The binder covers a patch on the UPF0102 protein RAS2_03090, from Planctomycetota, where an arginine-rich helix runs beside a short strand and a proline-containing loop. The surface is positively charged at one end and less polar at the other.

The target sequence: MAFWNRKELGDAGESLACKFLKKSGYRILARNFECPVGEIDIICSTDGVIAFVEVKTRVDDSAADPENNIRRDKKRHIERTARCWLAQNGNPPGAYRFDAISIVMPEKGDPVVRHIVDAFRASGG

The starting design, an 89-residue minibinder: SEIDGLSPSVREILKELVKEFEKQLKEKGKEIDDEDTAYDFLVMLFGVIAKVEDKEEKKELKNFQDKLLKLVKSKNYKKFKEVLKEILQ

Backbone model:
Amino acid sequence: MAFWNRKELGDAGESLACKFLKKSGYRILARNFECPVGEIDIICSTDGVIAFVEVKTRVDDSAADPENNIRRDKKRHIERTARCWLAQNGNPPGAYRFDAISIVMPEKGDPVVRHIVDAFRASGG
Amino acid sequence: SEIDGLSPSVREILKELVKEFEKQLKEKGKEIDDEDTAYDFLVMLFGVIAKVEDKEEKKELKNFQDKLLKLVKSKNYKKFKEVLKEILQ
Repeated sequence: MAFWNRKELGDAGESLACKFLKKSGYRILARNFECPVGEIDIICSTDGVIAFVEVKTRVDDSAADPENNIRRDKKRHIERTARCWLAQNGNPPGAYRFDAISIVMPEKGDPVVRHIVDAFRASGG
Repeated sequence: SEIDGLSPSVREILKELVKEFEKQLKEKGKEIDDEDTAYDFLVMLFGVIAKVEDKEEKKELKNFQDKLLKLVKSKNYKKFKEVLKEILQ
């Protein structure tokens, strides 16, 4: 990562993800939500659906597919953290899902943003 | 002891929570013996803390939650279980 440190890359990726979601008609409900059991990068909503979003940012498209990159243990932590947010916010009615946003931030050219709707399903917890 | 210094009202909140948690575990044939069950309790506790209105009770509960989280992160599920049993006493 010739001109990005890891923190700068992550922050830029999350900002782009929020911008992309807003432009796509989503309302941002929270960023970097933390609770004792984990964290979620973005929580947003559209037409009564709440999406819990993991953002993956990298500098090239070569190595990891973000769709296959969410480990089972991380999925459990995201699910637990989502349960915490729901409890804190009155267990709002309606559907919710877990999405991923893949961002490639090359040294040359424009960032590429891919929104993976329903990147994984809750494992029953 | 991890419960020393907790106010009587906070101890009663935790006692009711632990009773409900143990009931849920028995219905599923489970015990507090792994990461998943310990985190399930922590999620339940987080939900209870969100509903507590008294600032001092909320602060006590958050401190207690942090202590339990440290036990889970160190994989000390035996001590985690002992603390919950102590609350029932």

Nothing here has been measured; all structures and effects on binding are computed.

At the start, the binder's helix 2 makes most of the contacts. Its D36 forms salt bridges with target R76 and R80, and its D40 with R83. Binder Y39 lies against target V37, H77 and R80, V43 against R80, R83 and C84, and F46 against C35, P36, C84 and Q88. From helix 3, Q65 and L69 reach target P36. Each design modifies the best one so far, the incumbent, and all substitutions are in the binder.

## Design 1: position 35

Applied to the starting design, E35->I is predicted to disfavor binding. E35 only grazes target H77 and R80, and the variant cannot be placed reliably on the target. A glutamate near an arginine may offer an attraction that isoleucine cannot, even without close contact. E35 stays.

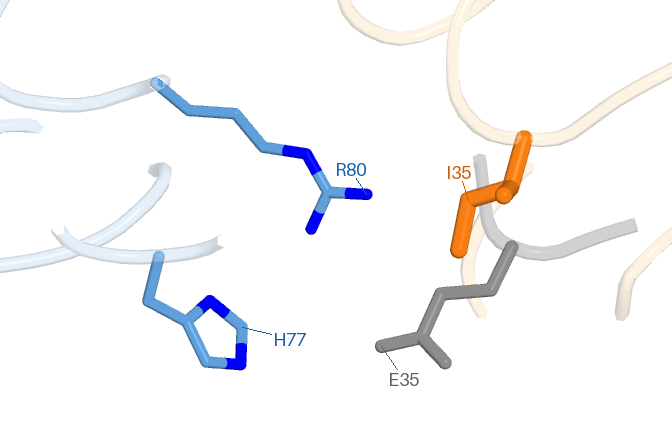
E35->I beside target H77 and R80, with the old side chain gray, the new one orange and target residues blue. Dashes in these pictures mark polar contacts in a single prediction; the description keeps to bonds found in a majority of the models.

## Design 2: positions 39, 43 and 46

Per the model, Y39->Q + V43->Y + F46->V probably lowers affinity a great deal. The original side chains form a stripe along helix 2, covering the target from H77 to Q88, and no dependable complex emerges without them. Removing aromatic rings at both ends while adding bulk between them plausibly spoils the fit, though no single substitution can be blamed.

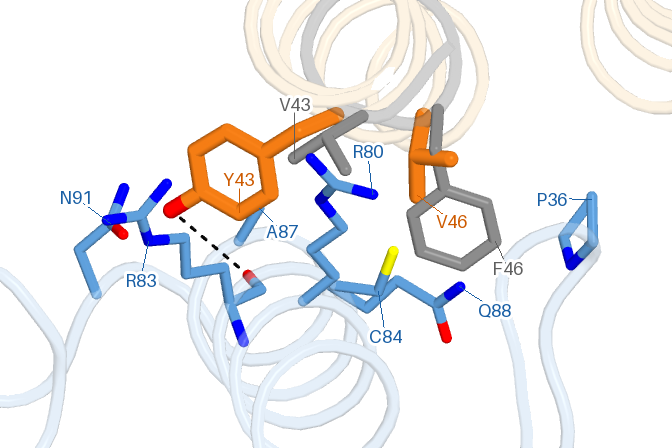
V43->Y and F46->V among target residues including P36, R80, R83, C84 and Q88.

## Design 3: position 46

F46->Y in the binder is predicted to strengthen binding. The ring keeps its contacts with target C35, P36, C84 and Q88, and the tyrosine also reaches F33 and hydrogen-bonds to Q88. The likely advantage is that the added hydroxyl finds a polar partner without sacrificing the ring's fit. This becomes the incumbent.

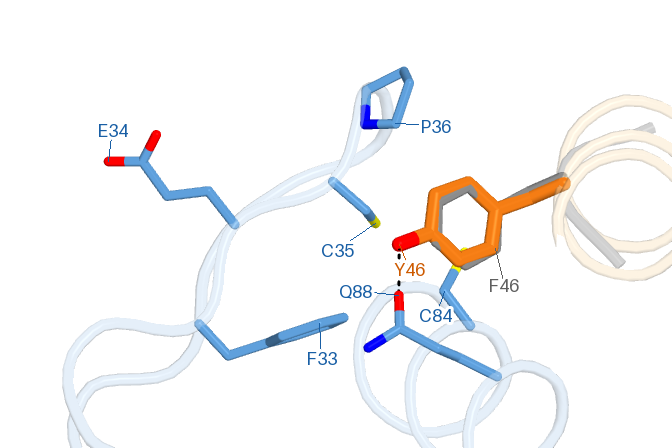
F46->Y with target F33, E34, C35, P36, C84 and Q88.

## Design 4: position 69

For L69->F, computed affinity declines steeply from the incumbent. The leucine rests on target P36, whereas the phenylalanine variant has no trustworthy placement. Aromatic rings often stack well on proline, but this one may be too large or rigid for the space available. L69 is retained.

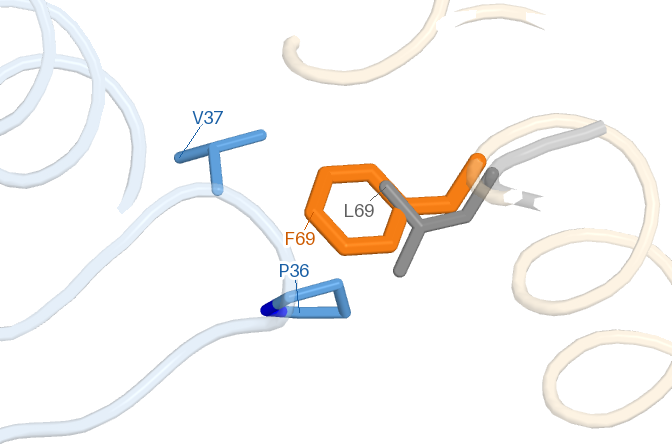
L69->F next to target P36 and V37.

## Design 5: positions 39, 46 and 69

Within the binder, Y39->F + Y46->W + L69->P greatly decreases predicted affinity. The new contacts are uncertain, but the substitutions remove a hydroxyl near target H77 and R80, replace the tyrosine bonded to Q88, and take the leucine off P36. Proline could also distort helix 3. These effects cannot be separated, and none of the three is kept.

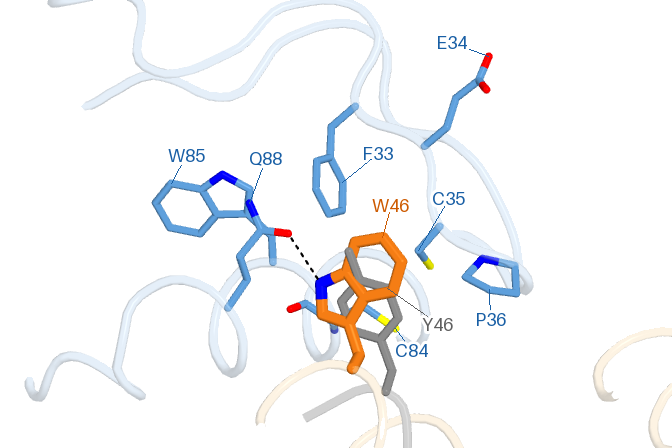
Y46->W among target residues including F33, P36, C84, W85 and Q88.

## Design 6: position 36

Applied to the incumbent, D36->N is roughly neutral for predicted binding. The salt bridges to target R76 and R80 give way to a hydrogen bond with R80, and binder Y39 loses touch with target H77. A small polar side chain apparently serves about as well as a charged one here. With no gain, D36 remains.

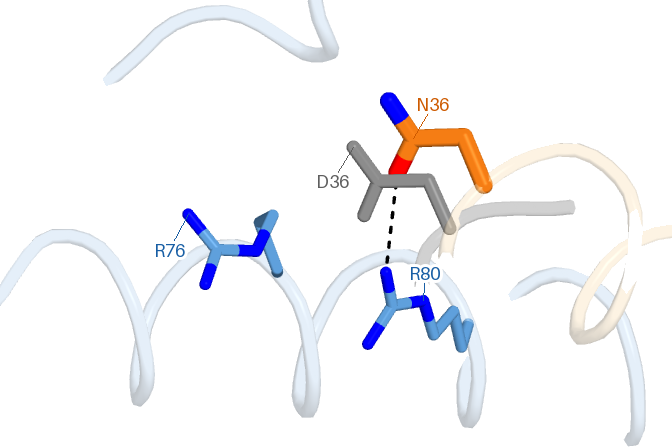
D36->N facing target R76 and R80.

## Design 7: positions 35, 39 and 65

The model suggests that E35->Q + Y39->F + Q65->V sharply lowers affinity. In the incumbent, E35 skims target R80, Y39 meets V37, H77 and R80, and Q65 meets P36; the variant's binding mode is unresolved. The lost charge, the lost hydroxyl or valine's shorter reach could each contribute. The incumbent stands.

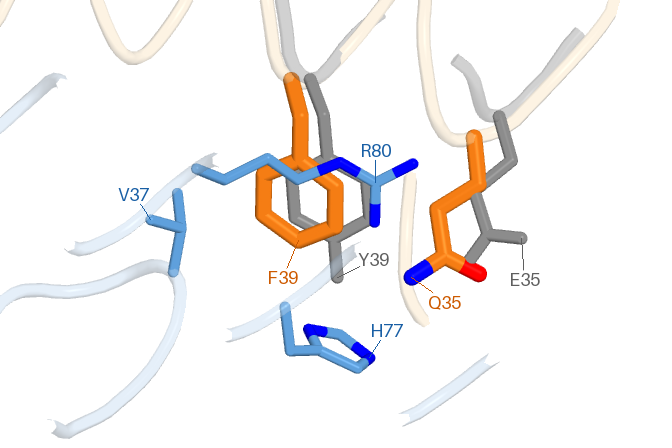
Y39->F and E35->Q near target V37, H77 and R80, with the variant superimposed on the earlier design's pose.

## Design 8: position 69

L69->K is expected to weaken binding. Lysine still lies against target P36, and contacts even appear elsewhere: a backbone hydrogen bond between binder D36 and target R80, a salt bridge from binder D40 to that arginine, and binder V43 against target V37. The contacts therefore do not explain the decline. Since phenylalanine also fares poorly, the site may prefer both leucine's size and its nonpolar character, and L69 stays.

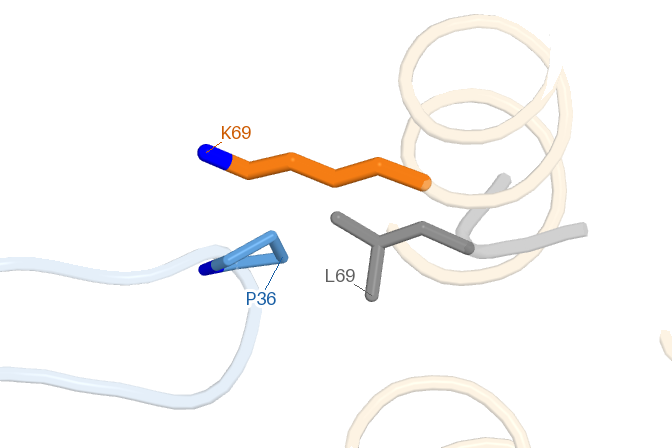
L69->K against target P36.

## Design 9: positions 38, 50 and 65

With A38->T + A50->S + Q65->M, computed affinity improves on the incumbent. Position 38 has no persistent target contact either way, position 50 stays against target Q88, and position 65 stays against P36. Elsewhere, binder E35 settles onto target R80 and forms a salt bridge, while binder Y39 leaves target H77. Flexible, nonpolar methionine may suit the proline ring better than glutamine does, but the gain belongs to the set. All three are carried forward.

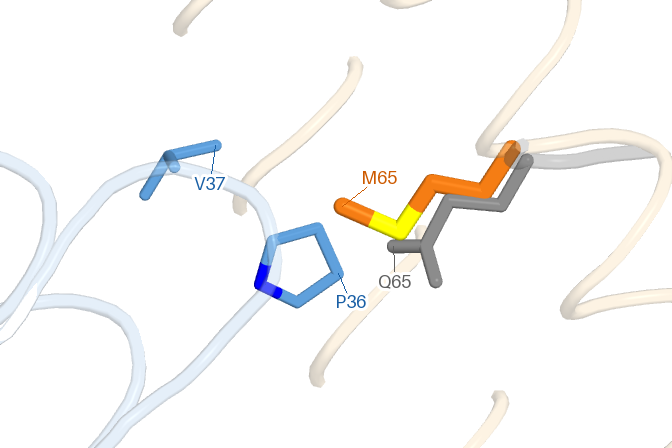
Q65->M beside target P36 and V37.

## Design 10: position 43

The V43->I substitution increases the binder's predicted affinity. In the incumbent, valine touches target R83 and C84; isoleucine holds both and extends to R80. Its extra carbon probably fills space along the nonpolar stems of the arginines while preserving valine's branched shape. I43 joins the incumbent.

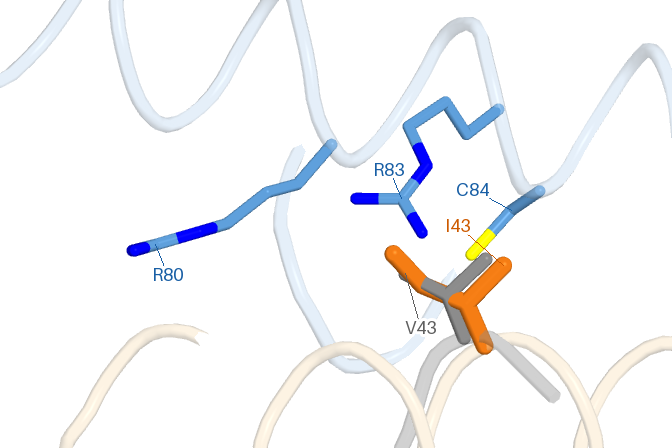
V43->I with target R80, R83 and C84.

## Design 11: position 47

Made in the new incumbent, G47->V strongly disfavors binding in the model. Glycine just brushes target A87, and valine makes fuller contact with it. However, binder Y46 loses its packing against target F33 and Q88, and binder S50 also comes away from Q88. The valine seems to act as a wedge where the two helices need to approach closely, so glycine is kept.

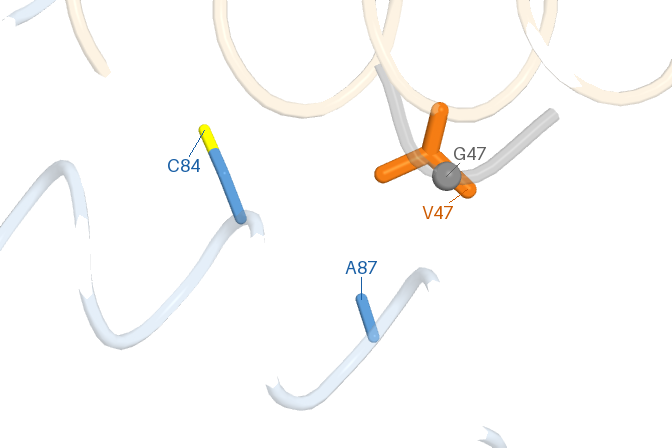
G47->V opposite target C84 and A87.

## Design 12: position 36

Per the model, D36->W probably lowers affinity. The aspartate's salt bridge to target R80 is exchanged for tryptophan lying against R76. Asparagine, which is tolerated here, keeps a hydrogen bond to R80, so the cost may come from losing that polar link or from added bulk, more than from losing the charge. D36 stays.

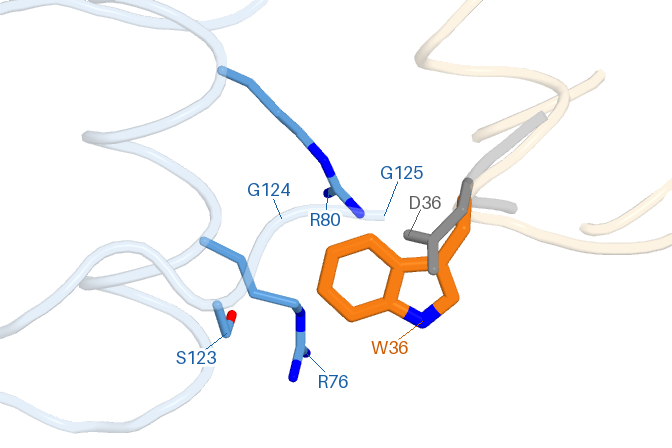
D36->W with target R76, R80 and S123 to G125.

## Design 13: positions 43, 46 and 50

I43->M + Y46->H + S50->Q is predicted to weaken binding severely. The incumbent's residues cover the target from R80 and R83 across to F33 and Q88, and the variant finds no convincing position there. Histidine may fall short of tyrosine's reach, or the longer side chains on either side may fit poorly. The substitutions cannot be judged separately, and all are dropped.

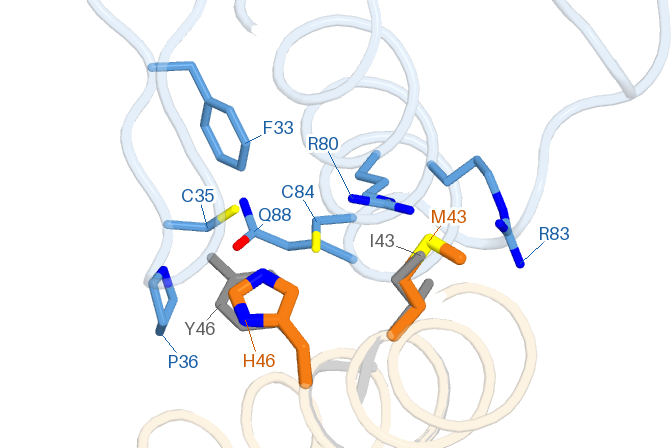
Y46->H and I43->M overlaid on the earlier design's pose, near target residues including F33, P36, R80, C84 and Q88.

## Design 14: positions 35, 39 and 51

For E35->D + Y39->W + K51->I, modelled affinity falls far below the incumbent's. D35 keeps the salt bridge to target R80 but no longer lies along it, W39 touches target V37 and R80 as tyrosine does, and I51 loses lysine's glancing contact with target A87. Such modest contact changes do not account for so large a drop. The incumbent is unchanged.

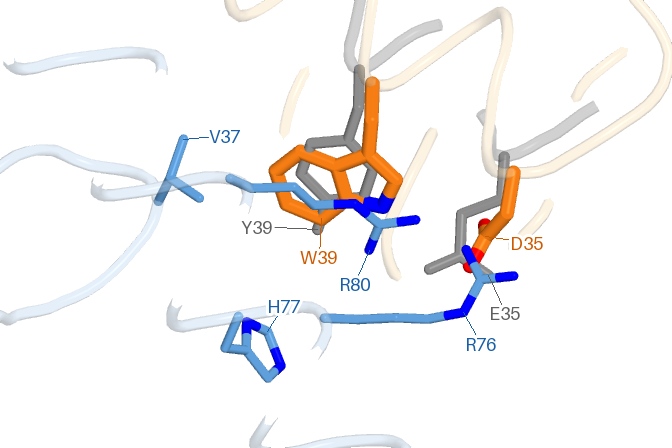
Y39->W and E35->D with target V37, R76, H77 and R80.

## Design 15: positions 35, 47 and 65

Within the binder, E35->D + G47->V + M65->F greatly decreases expected affinity. The original residues face target R80, A87 and P36, respectively, and the new complex is too uncertain to read. G47->V is very costly by itself and could be explanation enough, which leaves the other two effects unknown. None is adopted.

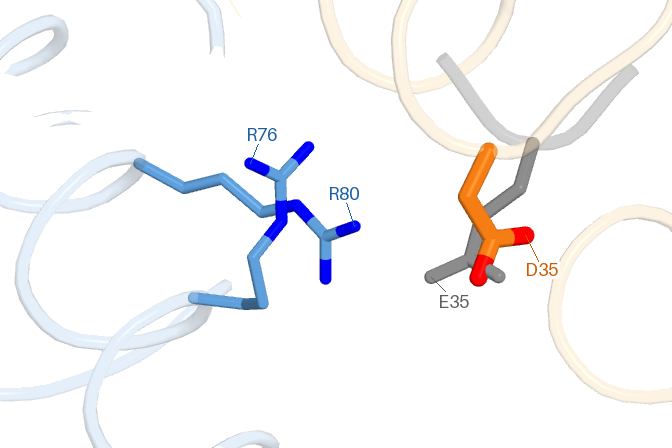
E35->D near target R76 and R80.

## Design 16: position 62

Applied to the incumbent, K62->Q leaves predicted binding about the same. Neither side chain at this helix 3 position makes lasting contact with the target, which probably explains the indifference. K62 is kept.

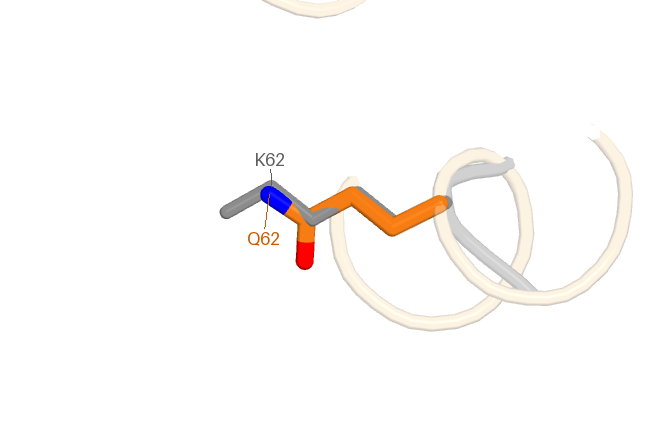
K62->Q, with no target residue near enough to draw.

## What this target wants

The best design is design 10, which carries A38->T + V43->I + F46->Y + A50->S + Q65->M. It is predicted to bind far better than the start, and its interface is modelled with confidence.

Its sequence: SEIDGLSPSVREILKELVKEFEKQLKEKGKEIDDEDTTYDFLIMLYGVISKVEDKEEKKELKNFMDKLLKLVKSKNYKKFKEVLKEILQ

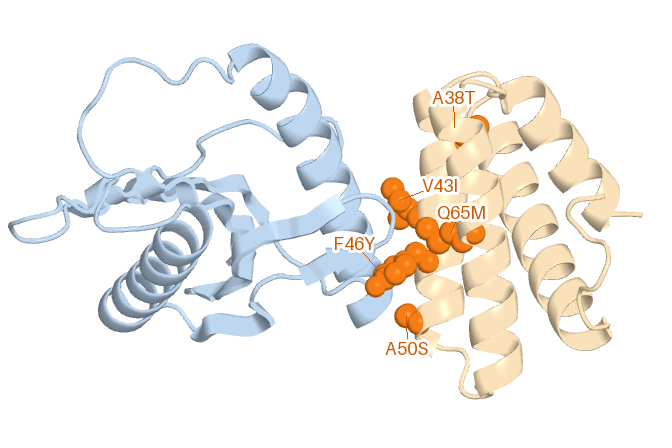
The final complex, with the target pale blue, the binder pale orange and side chains that differ from the start as orange spheres.

The predictions favor a binder helix with an acidic end and a closely fitted, largely nonpolar middle. Binder E35 and D36 pair with target R80, and D40 with R83, although asparagine is tolerated at 36 and position 40 is untested. Binder Y39 covers target V37 and R80, but is never varied alone. The clearest preferences are isoleucine at 43, against target R80, R83 and C84, and tyrosine at 46, spanning target F33, C35, P36 and C84 while hydrogen-bonding to Q88.

Around that core, the predictions favor glycine over valine at 47, and leucine at 69 against target P36. Binder M65, also on P36, and S50, on Q88, are supported only as a set with T38. The substitutions to avoid are isoleucine at 35, tryptophan at 36, valine at 47, and phenylalanine or lysine at 69. A new contact is no guarantee of better predicted binding, particularly when it displaces packing nearby.